Client: My target is a VRR-NUC domain-containing protein from Methanobacterium: MTGRNQYKTLDQWWKIDDEQLKTPEHDELLIWLLKKENLKKIITAKDPEALNWDWKNVKIHAEEYIIAENGYRVGAPDIIFSIPRHPTNECETNHSNKNISPSCGSDHKYNPHEHYQHYSRYFIEIKPEITNFGSTLRQLKLYISYGYEGKAYLLTEDQRYKEEFETQGIKVIYPPKIQSNL

My starting minibinder is: MRRIVLPEELGLDPESAADIAIIADDLPEGRQRFRLIRYYDATDEERRDAFRAALERLEERAR

What is the site like?

Consultant: Target helices present hydrophobic L10, W13, W14 and I31 along with acidic D27 and E28. A strand and loop add I60 through Y65. The structures and outcomes here are all computed, with no measurements behind them.

Client: True or false: D19S+I37L is predicted to cost the binder some binding.

Consultant: False; it gains predicted binding. Binder loop residue 19 trades a hydrogen bond to target H61 for packing against E63. In the binder's third strand, residue 37 keeps target L21 and exchanges W13 for I16 as the pose shifts. Either swap could be responsible, and both enter the working design.

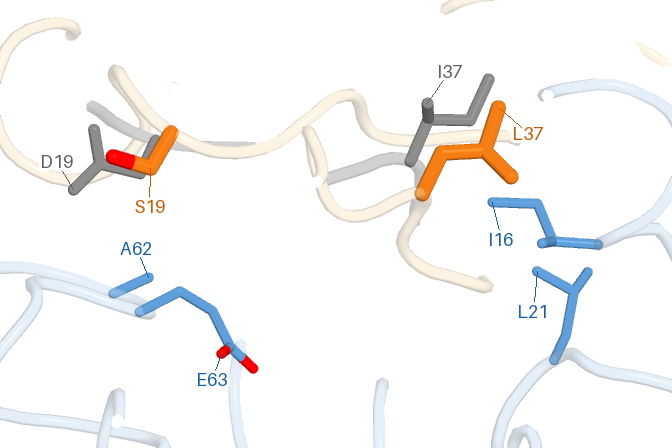
D19S+I37L near target I16, L21 and E63, with the old binder laid onto the new pose, old side chains gray, new ones orange and target residues blue. Each close-up shows one of several predicted models, with close polar atoms joined by dashes; the text counts only contacts that most of the models share.

Client: Does R2I reduce the modelled affinity?

Consultant: Yes, it reduces it in the model. Binder R2, in the first strand, forms a salt bridge with target D18. Uncharged isoleucine cannot, and finds no lasting contact instead, which probably explains the drop. The working design keeps R2.

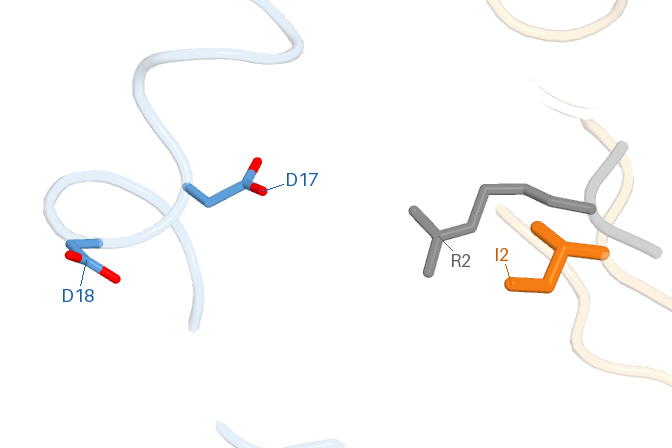
R2I with target D17 and D18.

Client: Rate F34I+A54W as a modification.

Consultant: Very harmful to binding, by prediction. Binder F34, in the third strand, lies against target E28, I31 and L182 and makes a backbone hydrogen bond to E28; isoleucine only grazes that area. Binder helix residue 54 moves from target W13 to L10. Losing the ring is a plausible cause, though not isolated. Neither swap stays.

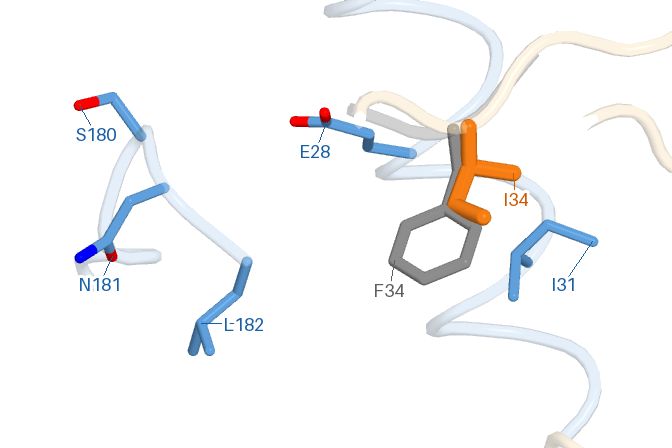
F34I with target E28, I31 and L182.

Client: Does R35Q+Y40I strengthen or weaken the complex?

Consultant: It is predicted to weaken it greatly, and is dropped. Binder R35, in the third strand, pairs with target D18 and rests on L21 and P24, while binder loop residue Y40 has no stable partner. Glutamine's lack of charge may matter, but the variant cannot be placed reliably, so its contacts are unknown.

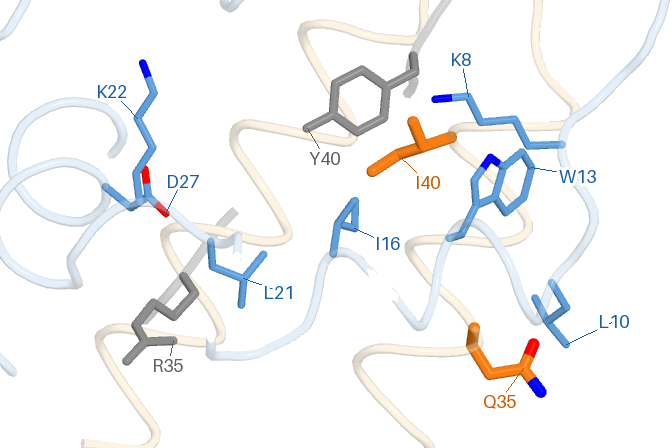
R35Q+Y40I laid onto the earlier pose, with target W13, L21, K22 and D27.

Client: Tell me whether S19G+A42G improves affinity.

Consultant: No, computed affinity drops. Glycine at binder position 19 gives up the packing against target E63, and position 42 has no consistent contact either way. Two glycines may also loosen the binder's loops. The working design stands.

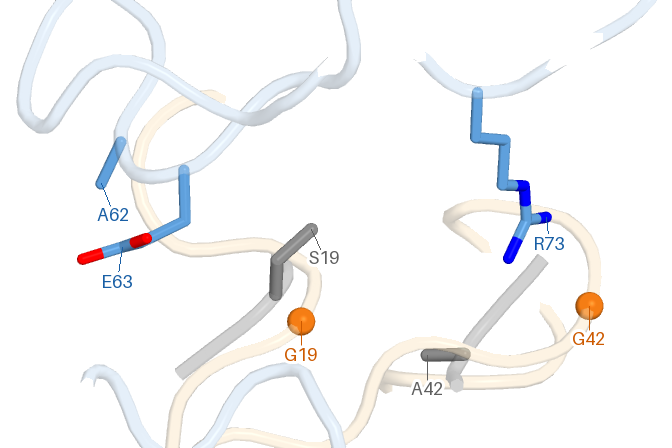
S19G+A42G with target A62, E63 and R73.

Client: What does F34W+D41S do to affinity?

Consultant: It sharply reduces predicted affinity. Binder W34 keeps target I31 but loses E28 and L182, suggesting the larger ring fits poorly. Binder loop residue 41 trades its salt bridge with target R73 for a backbone hydrogen bond. Either loss could contribute, and both swaps are left behind.

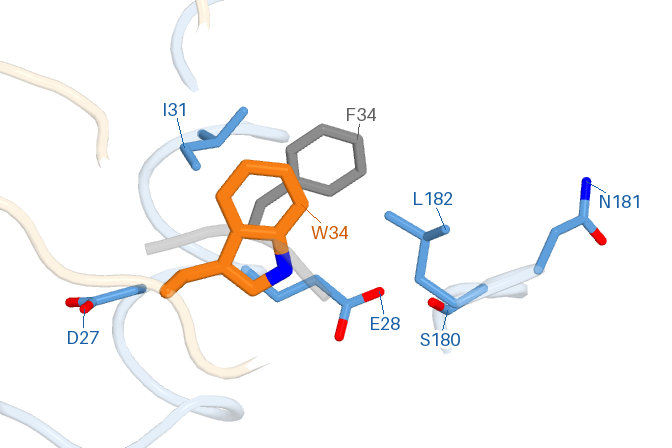
F34W with target D27, E28, I31 and L182.

Client: True or false: S16Y+Q32G would cost some predicted binding.

Consultant: True, much predicted binding is lost. Binder loop residue S16 hydrogen-bonds to the backbone of target I60 and A62, while binder Q32 just brushes target E28. Tyrosine may crowd that close approach, and glycine may destabilize the third strand, but there is no trustworthy pose to check. Neither is kept.

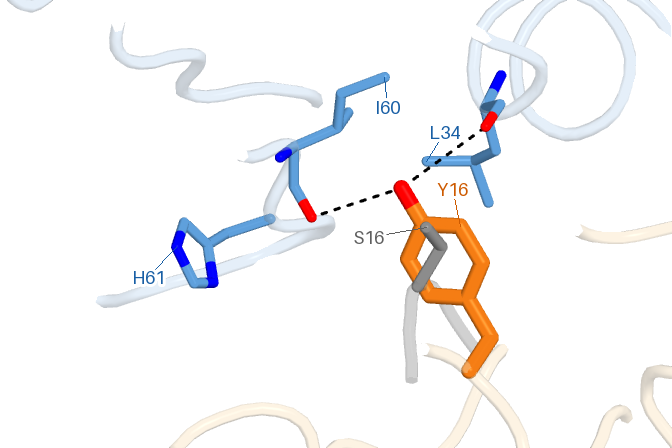
S16Y with target L34, I60 and H61.

Client: Does Y40M+R47W reduce affinity?

Consultant: Yes, it is expected to. Neither original residue has a steady partner. Binder M40 only skims target Y65, and W47, in the binder's helix, skims target W13. The shifted pose separates binder L58 from target L10 and costs binder F34 its packing on target E28, perhaps outweighing those faint additions. The pair is set aside.

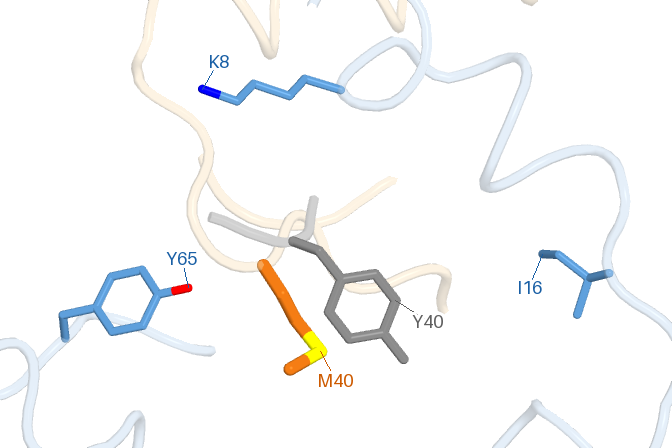
Y40M with target K8, I16 and Y65.

Client: How would you rate Y40R?

Consultant: Beneficial to predicted binding. Where tyrosine holds nothing steadily, binder R40 forms a salt bridge with target E63 and lies against Y65 and A76. A long chain with a positive tip seems to suit this partly acidic patch, even though binder D41 loses target R73 and binder L58 loses target L10. Y40R joins the working design.

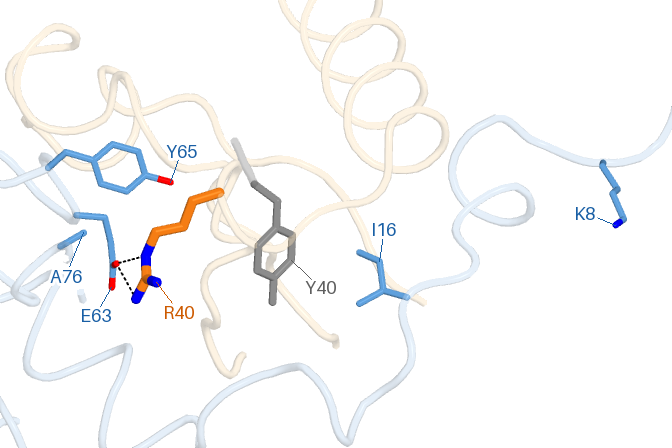
Y40R with target E63, Y65 and A76.

Client: Does R2I+R40K strengthen or weaken the complex?

Consultant: It strengthens the modelled complex. Binder I2 gives up the bridge to target D18 but now nestles against L10, D11 and W14. Binder K40 keeps target Y65 and A76 without the E63 bridge. In the shifted pose, binder I23 gains target L10 and W13, and binder D25 gains target W14. R2I alone fares worse alongside Y40, so its value may depend on residue 40 and the pose, but this trial cannot divide the credit. Both swaps carry forward.

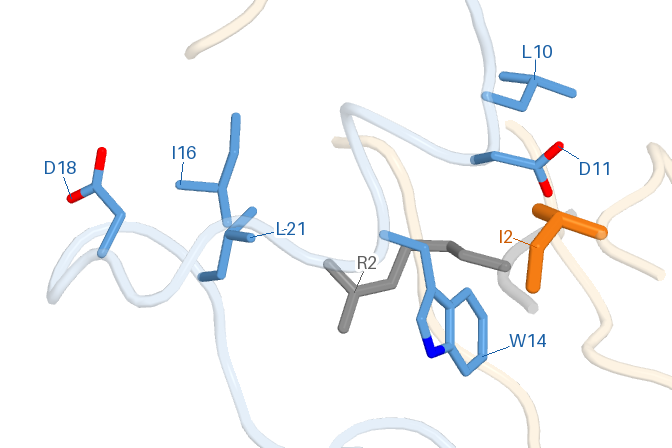
R2I with target L10, D11, W14 and D18.

Client: Can you say whether R3G+F34I improves affinity?

Consultant: No, predicted affinity drops steeply. Binder I34 again makes only glancing contacts and lacks the hydrogen bond to target E28. Binder G3 loses a faint touch on target L10 and may loosen the first strand. Two poor trials cast suspicion on F34I, although neither tests it alone. The working design is unchanged.

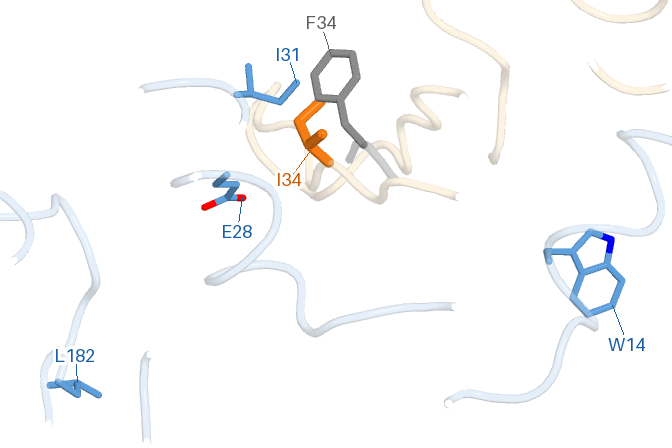
F34I with target W14, E28, I31 and L182.

Client: What does F34W alone do to affinity?

Consultant: It greatly reduces computed affinity. Tryptophan still lies against target E28 and I31, but loses L182 and the backbone hydrogen bond to E28. This isolates the swap: being aromatic is apparently not enough, and the spot seems sized for phenylalanine. Binder F34 stays.

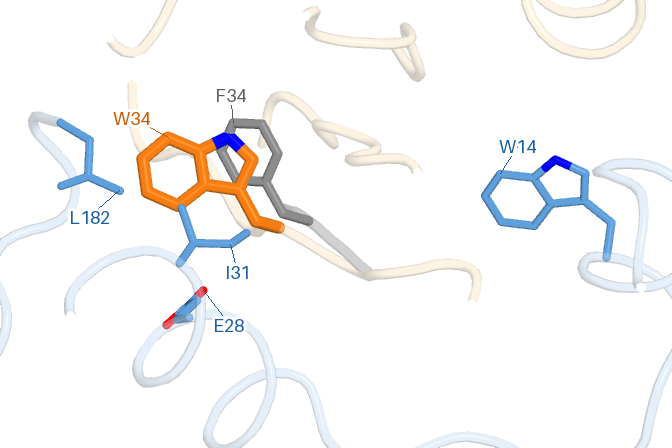
F34W with target W14, E28, I31 and L182.

Client: True or false: E15M+R38P would cost some modelled binding.

Consultant: True, the modelled loss is large. Binder R38 forms salt bridges with target D27 and E63, whereas binder loop residue E15 hardly reaches target H61. Proline removes the charge and a backbone hydrogen-bond donor, so it may disrupt the third strand. With no dependable pose, that remains inference. Neither swap is adopted.

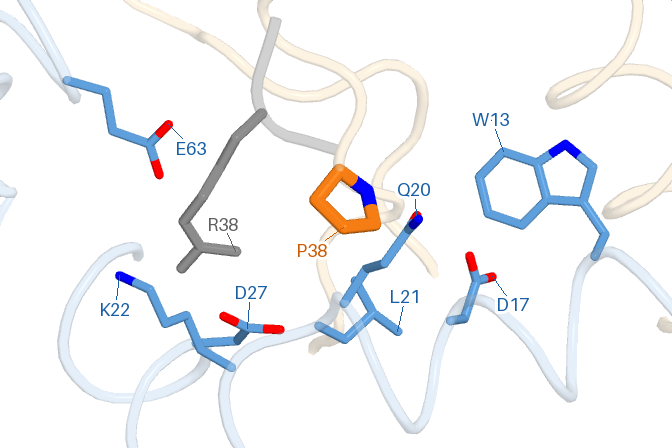
R38P with target K22, D27 and E63.

Client: Does R35L+T43E reduce affinity?

Consultant: Yes, the prediction is lower. Binder R35 now lies along target W13, W14 and P24 and hydrogen-bonds to W14's backbone. Leucine, shorter and without a polar tip, reaches only target T23 and P24. Binder loop residue 43 also loses its light touch on target R4, so the cause could be shared. Both are dropped.

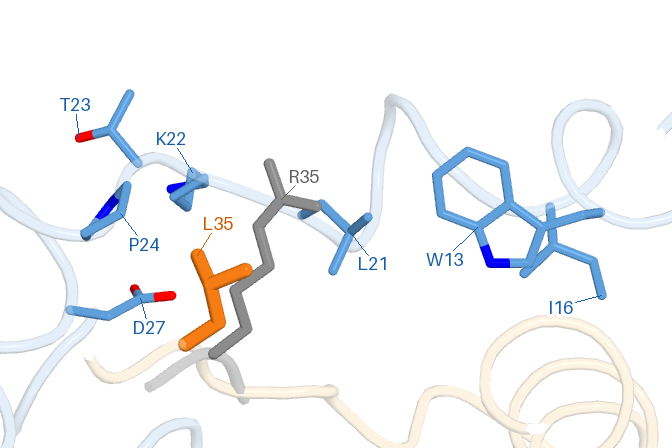
R35L with target W13, T23 and P24.

Client: Rate E15Y+R33W.

Consultant: Very harmful to expected binding. Binder R33, in the third strand, pairs with target E25 and E28 and rests on W14 and P24; binder E15 merely grazes target H61. Tryptophan cannot replace those salt bridges, a likely cause, but the variant's placement is too uncertain to tell. The working design stands.

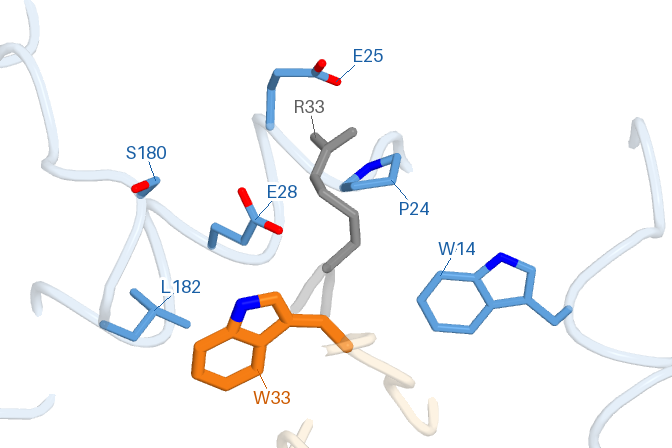
R33W laid onto the earlier pose, with target W14, P24, E25 and E28.

Client: Does I2F strengthen or weaken the complex?

Consultant: It weakens the predicted complex severely. Binder I2 touches target L10, D11 and W14, while phenylalanine retains only L10. Binder D25 and R33 also lose target W14. The rigid ring probably fits less well than the compact branched chain, and I2 stays.

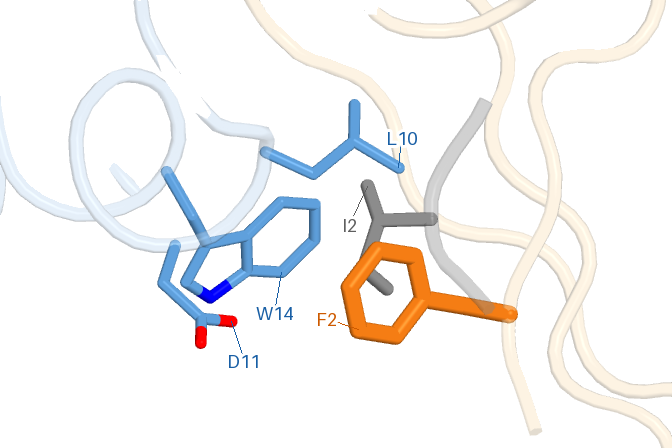
I2F with target L10, D11 and W14.

Client: Which design ranks highest overall?

Consultant: The one carrying R2I+D19S+I37L+Y40K, which ranks far above the start and has a confidently predicted interface: MIRIVLPEELGLDPESAASIAIIADDLPEGRQRFRLLRYKDATDEERRDAFRAALERLEERAR

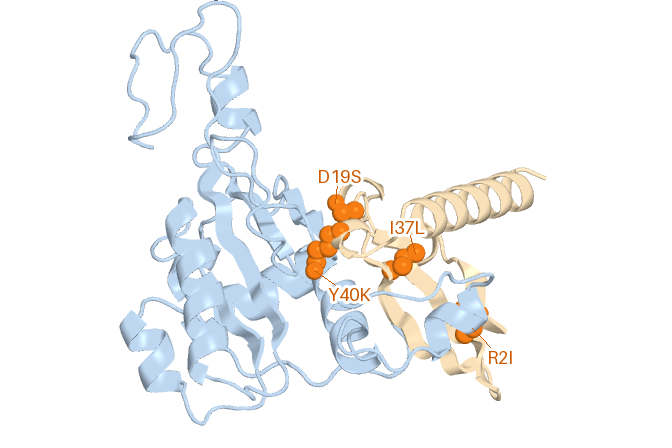
The whole final complex, target pale blue and binder pale orange, with the side chains of R2I+D19S+I37L+Y40K as orange spheres.

Client: What does this target want from a binder?

Consultant: The predictions favor an interface centered on the binder's third strand: phenylalanine at 34 against target E28, I31 and L182, leucine at 36 against target L30 and I31, and leucine at 37 against target W13. Binder arginines at 33 and 38 meet the target's acidic residues, and one at 35 lies along its tryptophans, though the evidence for these arginines comes from paired swaps, and position 36 is never varied.

Around that strand, they favor small serines at binder positions 16 and 19, a long positive side chain at 40 near target Y65 and A76, and, with lysine there, isoleucine at 2 against target L10 and W14. They argue against tryptophan at binder position 34 and phenylalanine at 2 and, less directly, against isoleucine at 34, bulk at 16, removing those arginines, and glycine or proline in the strands.